The target is a bacterial phosphatase, possibly a single domain of it: MQTEQGDLVQKAKAGEFDVIVHGCNCFCQMGAGIAKTIKQVFPAAYQADLTTVAGDRTKLGTYSIAQVDVPGRVLVIVNGYTQYQWRGSGLKADYAAIRQVFRAVKQAYAGRRIGYPALGAGLAGGDWSLIAAIIDEELAGEEHVFVQWRK

The starting binder is a helical miniprotein of 92 residues: SEEEELQLQLEEKLELLDELEWILNDFADELDPDEVKFIKDVLKEAQKWFKKNAKKLSKDDQKEFRKMFKKVKDKYDKAYPEFLKRERARNQ

Predicted complex (target, then binder):
Amino acid sequence: MQTEQGDLVQKAKAGEFDVIVHGCNCFCQMGAGIAKTIKQVFPAAYQADLTTVAGDRTKLGTYSIAQVDVPGRVLVIVNGYTQYQWRGSGLKADYAAIRQVFRAVKQAYAGRRIGYPALGAGLAGGDWSLIAAIIDEELAGEEHVFVQWRK
Amino acid sequence: SEEEELQLQLEEKLELLDELEWILNDFADELDPDEVKFIKDVLKEAQKWFKKNAKKLSKDDQKEFRKMFKKVKDKYDKAYPEFLKRERARNQ
């Protein structure tokens, strides 16, 4: 896995990626963390999320997209449905859904430069070492970069 | 490096606090007792981590954490005073 340090959203705005992938719940709630930042900076991504049915568990492992113009390219923002809900205690990250999202991203965006954060970690409770291994497996042969947050 | 790892842990804690603030702002009245206890435990772990590691952080990072933690902790304490009272009595 290639790793860069910085701000995924600012790098995407600068045209460093063709595609960025972030984790979403199935309830159309981009209320915190990088999802909130994406909603604020790329409101089209939240509009895409709103076209889906809130609370539909069958969204797990699928995604919605928005396309926005940035310097030098059209950026694709992938709302990956990697957890059902934010409510409750314990593990909310769905490893099978994460695998399905990245497999579908490879099918749709082969040959593109793909960026992503530590999705599924934090309050979602996912093991980043396991999630990173899943991403490396599913995006094998693609140019993909983990952007590790740094101010 | 150790500095890079600590910076990652700091950003993880700040992101957790941001998520908790959103939950407390919009959903505080809807949480069940297990969720209320879960948030308490996340706040305790974040504070414990900070007490252990604060001296290794820049002054700006220390200030940022203290400001964010206080904001979230104050909201939590205001939202669940009866839960906290019962927890103290049970643990005595």

The site consists mostly of target loops. The binder's first helix runs from the target's Gln148 and Trp149, past Gly122 and Leu123, to Ala32, Gly33 and Trp86. The binder's next loop and second helix meet the target's Arg87, Gly88 and Ser89.

All structures and binding outcomes here are computed predictions, not measurements. Each design is made from, and compared with, the best one so far, called the template.

## Design 1: Trp22Tyr

Trp22Tyr, in the first helix, is predicted to bind worse. The binder's Trp22 lies against the target's Gln29, Gly31, Ala32 and Trp86, spanning separate loops. Tyrosine's smaller ring may cover that surface less well, but the variant cannot be placed reliably on the target, so its contacts are unknown. The starting binder remains the template.

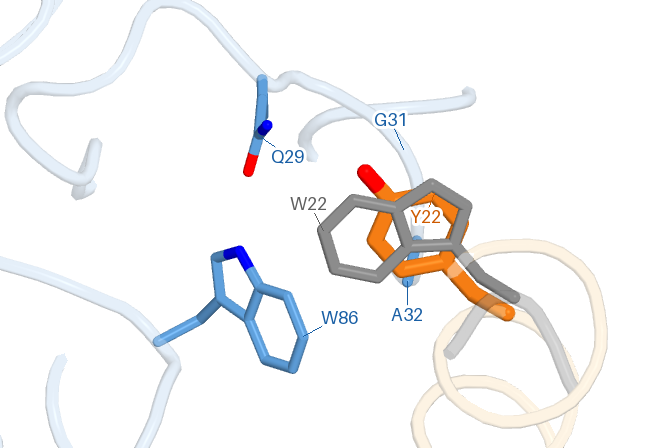
Trp22Tyr beside target Gln29, Gly31, Ala32 and Trp86, with the old side chain in gray, the new one in orange and target residues in blue. Here and below, any dashes link polar atoms that lie close in one sampled model; a bond that most other predictions lack is treated as absent in the text.

## Design 2: Asp32Glu, Glu35Gly, Phe38Val

Together, Asp32Glu, Glu35Gly and Phe38Val come out far behind in the prediction. In the template's second helix, Glu35 forms a salt bridge with target Arg87 and a hydrogen bond to the backbone of Gly88, while Phe38 rests on target Ser89 and Leu123. The binder's loop residue Asp32 only grazes Arg87.

No dependable binding position emerges for the variant. Glycine removes the charge and tends to loosen a helix, and valine has much less reach than phenylalanine. Either could contribute, though the edits cannot be judged separately. None is kept.

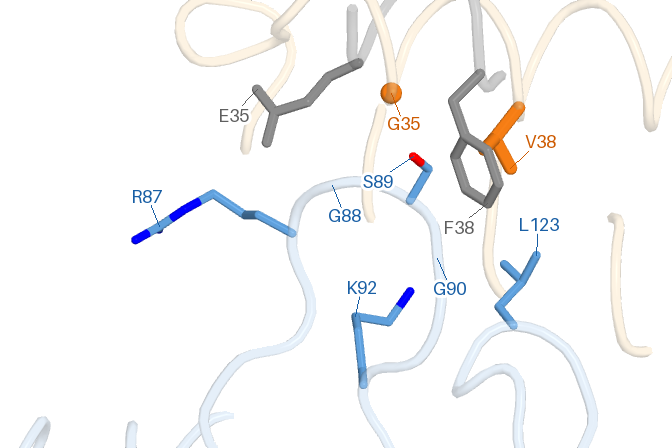
Phe38Val and Glu35Gly with target Arg87, Gly88, Ser89 and Leu123.

## Design 3: Glu11Gln, Ile23Ser, Glu30Gln

The combination of Glu11Gln, Ile23Ser and Glu30Gln is predicted to diminish binding sharply and is dropped. On the template's first helix, Glu11 touches and hydrogen-bonds to target Trp149, and Ile23 sits against target Trp86. In the binder's loop, Glu30 pairs with target Arg87.

The variant's placement is uncertain. Plausible costs are a small polar serine facing an aromatic ring and a neutral glutamine that cannot form the salt bridge.

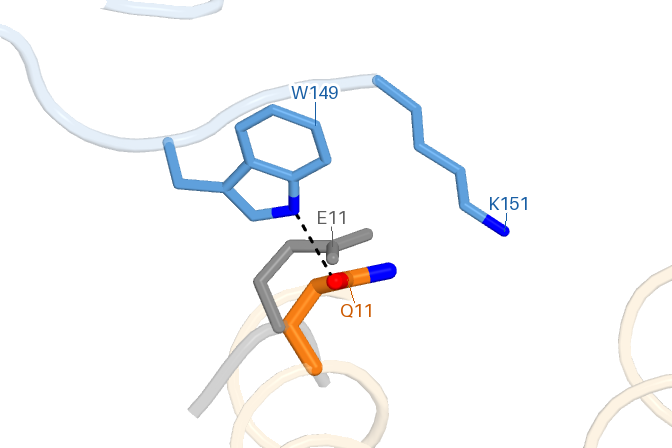
Glu11Gln with target Trp149 and Lys151.

## Design 4: Asp18Leu, Phe27Arg, Phe38Val

With Asp18Leu, Phe27Arg and Phe38Val, the binder is predicted to bind far more weakly. The template's first helix uses Asp18 to hydrogen-bond to the backbone of target Gly33, and Phe27 to cover target Trp86.

The prediction does not settle on a complex, but chemistry suggests several problems. Leucine's side chain cannot make the hydrogen bond, arginine puts charge into a nonpolar contact, and valine shrinks the side chain facing target Ser89 and Leu123. The template stands.

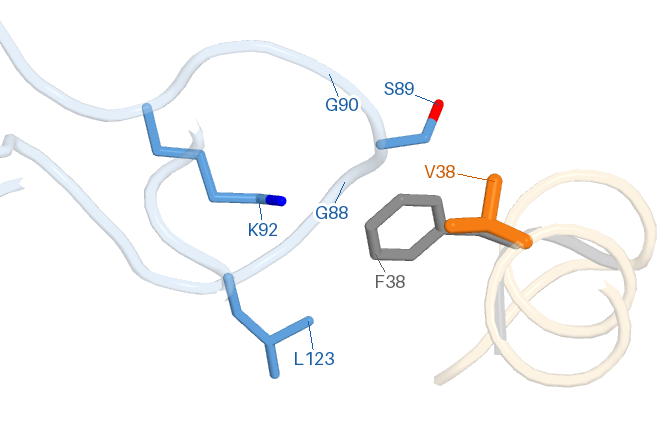
Phe38Val, laid onto the template's pose, with target Gly88, Ser89 and Leu123.

## Design 5: Glu12Leu

Glu12Leu is predicted to boost binding greatly. In the binder's first helix, Glu12 only brushes target Gly122, whereas Leu12 settles against Ala121. Farther along, the binder's Phe38 gains contact with target Gly90.

The target's Ala121, Gly122 and Leu123 offer no positive charge to compensate for taking a carboxylate out of water. Leucine probably suits this patch because it buries nonpolar surface without that penalty. This design becomes the template.

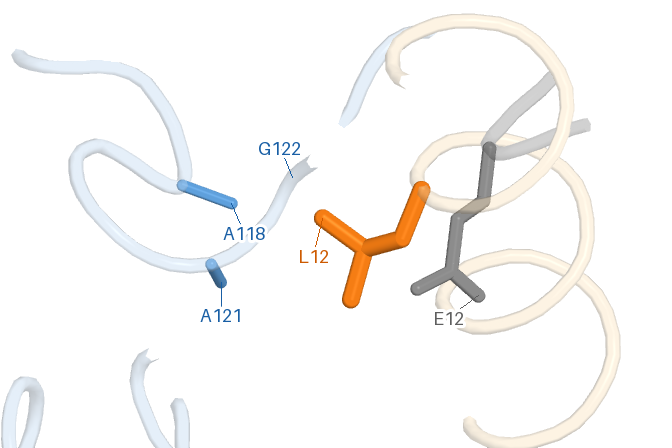
Glu12Leu with target Ala118, Ala121 and Gly122.

## Design 6: Glu35Asp

Glu35Asp comes out ahead in the prediction. The shorter acid keeps the salt bridge to target Arg87 and the hydrogen bond to the Gly88 backbone, and it now leans on Trp86. Nearby, the binder's Phe38 trades target Gly90 for Gly88, and its Leu31 loses touch with Trp86.

Making the same polar contacts with a less flexible side chain may hold the second helix more snugly against this target loop. Asp35 joins Leu12 in the template.

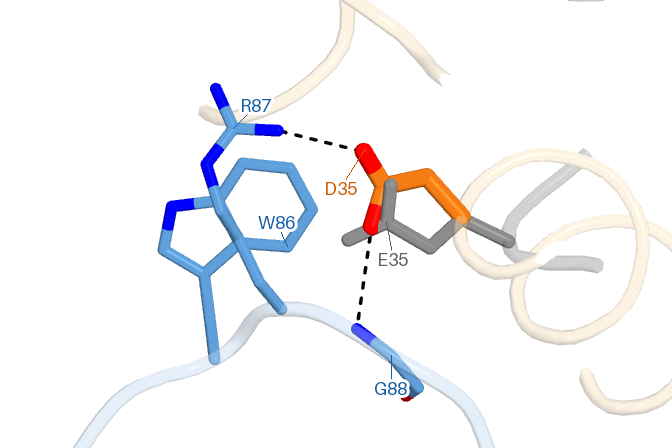
Glu35Asp with target Trp86, Arg87 and Gly88.

## Design 7: Asp32Lys

The loop edit Asp32Lys is predicted to bind far worse. The binder's Asp32 has no lasting contact with the target, but Lys32 brings a positive charge near target Arg87, where repulsion is plausible.

Contacts also shift elsewhere. The binder's Leu8, Leu16 and Leu20 lose target Phe146, Gly122 and Leu123, respectively, although its Ile23 reaches Leu123 and its Asp34 engages Gly88 and Ser89. The lost packing along the first helix may matter as much as the charge. The template is unchanged.

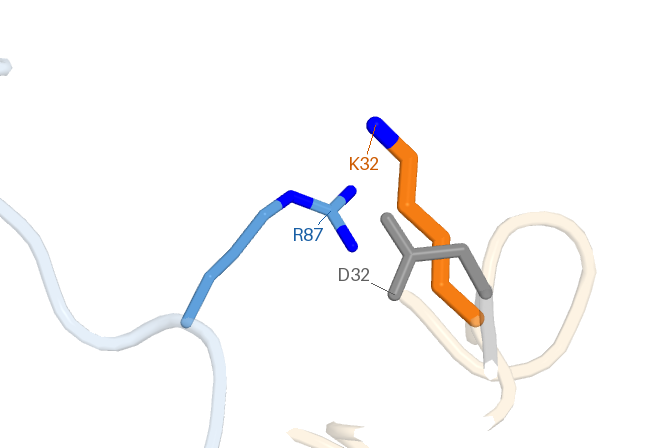
Asp32Lys with target Arg87.

## Design 8: Glu11Gln, Asp32Lys, Phe38Met

A design combining Glu11Gln, Asp32Lys and Phe38Met is predicted to bind more tightly. The binder's Gln11 lies on target Trp149, as the glutamate does, and Lys32 again sits near target Arg87. Met38 retains the contacts with target Gly88 and Ser89 but exchanges Leu123 for Trp86. The binder's Leu31 returns to Trp86, and its Asp34 touches Gly88 and hydrogen-bonds to the Ser89 backbone.

Since Asp32Lys alone fares so poorly on the same template, one or both companion edits apparently compensate. Flexible methionine may fit the target loop better than a rigid ring, but no design isolates its effect. All three edits pass into the template.

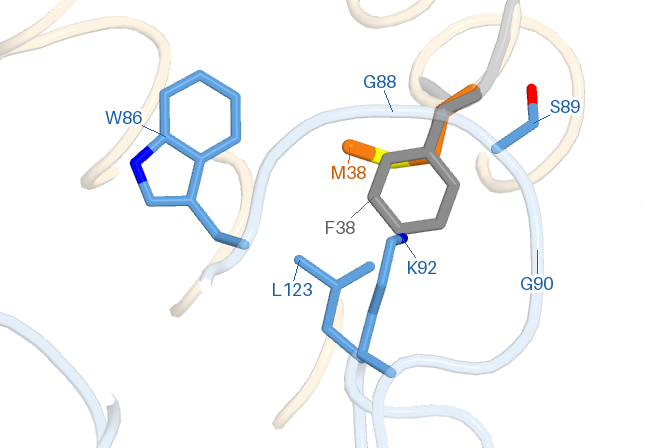
Phe38Met with target Trp86, Gly88, Ser89 and Leu123.

## Design 9: Trp22Tyr

On this template, Trp22Tyr leaves predicted binding about the same. Tyrosine keeps the tryptophan's contacts with target Gly31 and Ala32 but gives up Gln29 and Trp86.

The contrast with Design 1 shows that an edit's effect depends on its background. Perhaps the edits accumulated since then make the interface less reliant on the larger ring. The template keeps Trp22.

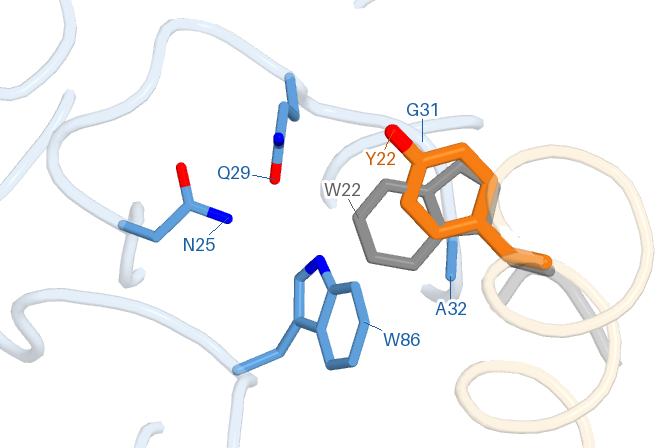
Trp22Tyr with target Asn25, Gln29, Gly31, Ala32 and Trp86.

## Design 10: Glu45Lys

Glu45Lys comes out roughly level in the prediction and is not adopted. Neither side chain at this second-helix position makes sustained contact with the target, which probably explains why reversing the charge matters so little. The binder's Leu31 slips off target Trp86 without evident cost.

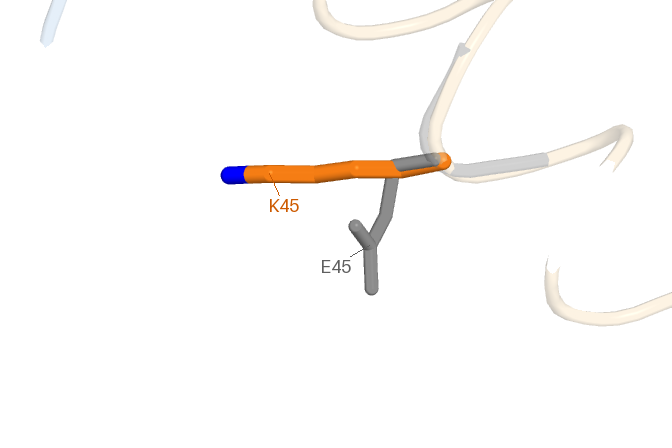
Glu45Lys, with no target residue near enough to be drawn.

## Design 11: Phe27Ile

Phe27Ile is predicted to bind more weakly. Both side chains, near the end of the binder's first helix, touch target Trp86, so the contacts alone do not explain the difference. A flat aromatic ring may match the tryptophan better than a branched aliphatic group does. Phe27 stays.

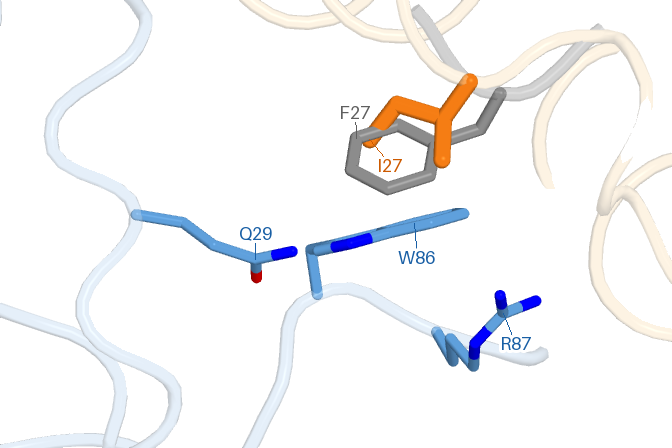
Phe27Ile with target Gln29, Trp86 and Arg87.

## Design 12: Phe27Pro

Phe27Pro falls far behind in the prediction and is discarded. Proline loses the phenylalanine's contact with target Trp86, and the adjoining binder loop changes partners: Leu31 leaves Trp86, while Glu30 loses its salt bridge to Arg87 and Lys32 moves away from that arginine.

New contacts, from the binder's Ile23 and Asp29 to target Arg87 and from its Gln7 to Arg150, do not make up the difference. Lacking a backbone amide hydrogen, proline probably distorts the end of the helix as well as removing the aromatic surface.

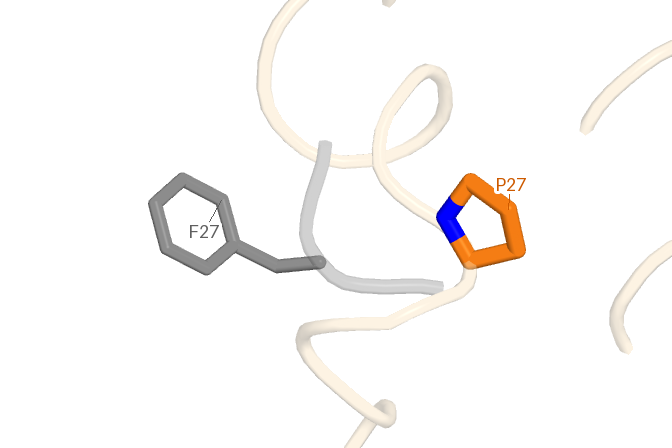
Phe27Pro, with the old binder laid onto the new pose and no target residue near enough to be drawn.

## Design 13: Lys32Glu

Lys32Glu makes little difference to predicted binding. It removes the positive charge near target Arg87, but the glutamate only skims the arginine and forms no salt bridge. Charge at binder position 32 thus seems unimportant on this template, which cautions against reading Design 7 as simple repulsion. Lys32 is retained.

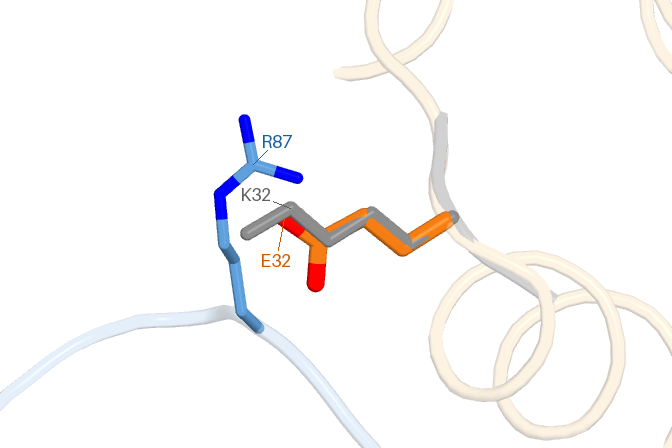
Lys32Glu with target Arg87.

## Design 14: Ile23Met, Lys37Arg, Val42Ile

Ile23Met, Lys37Arg and Val42Ile are together predicted to diminish binding greatly. The binder's Met23 keeps the isoleucine's contact with target Trp86 and extends to Leu123. In the second helix, Arg37 loses the lysine's faint contact with target Ser89, and Ile42 scarcely meets Leu123, against which the valine packs.

The binder's Met38 also reaches Leu123 and its Gln7 reaches Arg150, but its Leu8, Leu16 and Leu20 lose target Trp128, Gly122 and Leu123, respectively. Longer side chains around Leu123 may displace the first helix, although no single edit can be blamed. The template takes none of them.

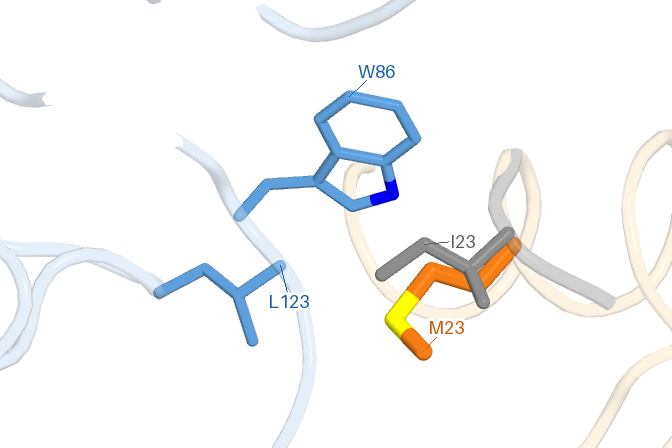
Ile23Met with target Trp86 and Leu123.

## Design 15: Gln7Asn

Gln7Asn is predicted to bind about as well as the template. Early in the binder's first helix, Gln7 makes only glancing contact with target Gln148, while Asn7 hydrogen-bonds to the backbone of target Trp149. Such a bond may gain little because it replaces bonds to water. The edit is not carried forward.

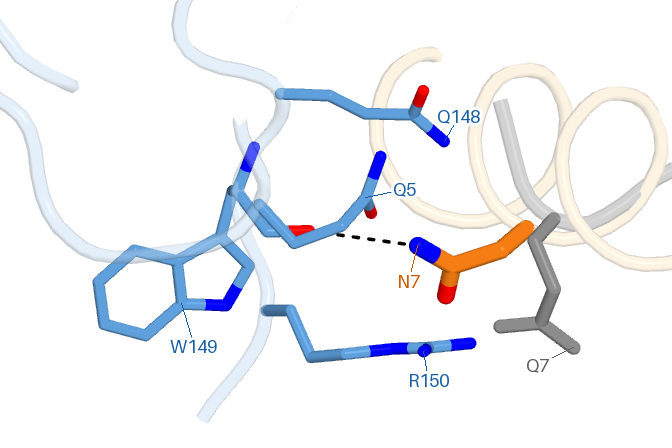
Gln7Asn with target Gln5, Gln148, Trp149 and Arg150.

## What the predictions favor

The best overall is Design 8, which carries Glu11Gln, Glu12Leu, Asp32Lys, Glu35Asp and Phe38Met and is predicted to bind far better than the starting binder.

Its sequence is: SEEEELQLQLQLKLELLDELEWILNDFADELKPDDVKMIKDVLKEAQKWFKKNAKKLSKDDQKEFRKMFKKVKDKYDKAYPEFLKRERARNQ

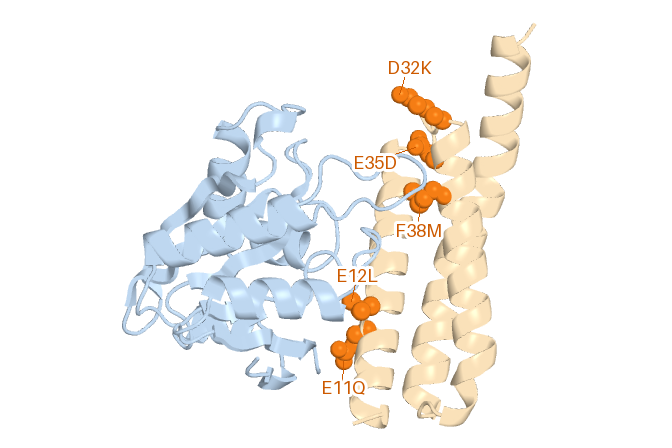
The final complex, with the target in pale blue, the binder in pale orange and side chains that differ from the start as orange spheres.

The predictions favor a largely nonpolar face on the binder's first helix. Leucines at positions 12, 16 and 20 cover the target from Ala121 to Leu123, with leucine in place of glutamate at 12 giving the largest predicted gain. The binder's Leu8 meets target Trp128 and Gln148. Its Trp22, Ile23 and Phe27 gather around target Trp86. Phenylalanine is preferred at 27, and tyrosine is tolerated at 22 only on the later template.

Acids serve the polar contacts: the binder's Glu30 and Asp35 pair with target Arg87, the shorter acid being favored at 35, while its Asp18 and Asp34 hydrogen-bond to target Gly33 and Ser89. Gln11 and Met38 fit too, though their support comes from a combined design. Binder positions 7 and 45 tolerate the edits tried, and the effect of position 32 depends on context.

The predictions argue against proline or isoleucine at binder position 27, against combinations that strip away the acids and nonpolar side chains facing target Trp86 to Ser89, and against combinations that crowd target Leu123 at the expense of the first helix's leucine contacts.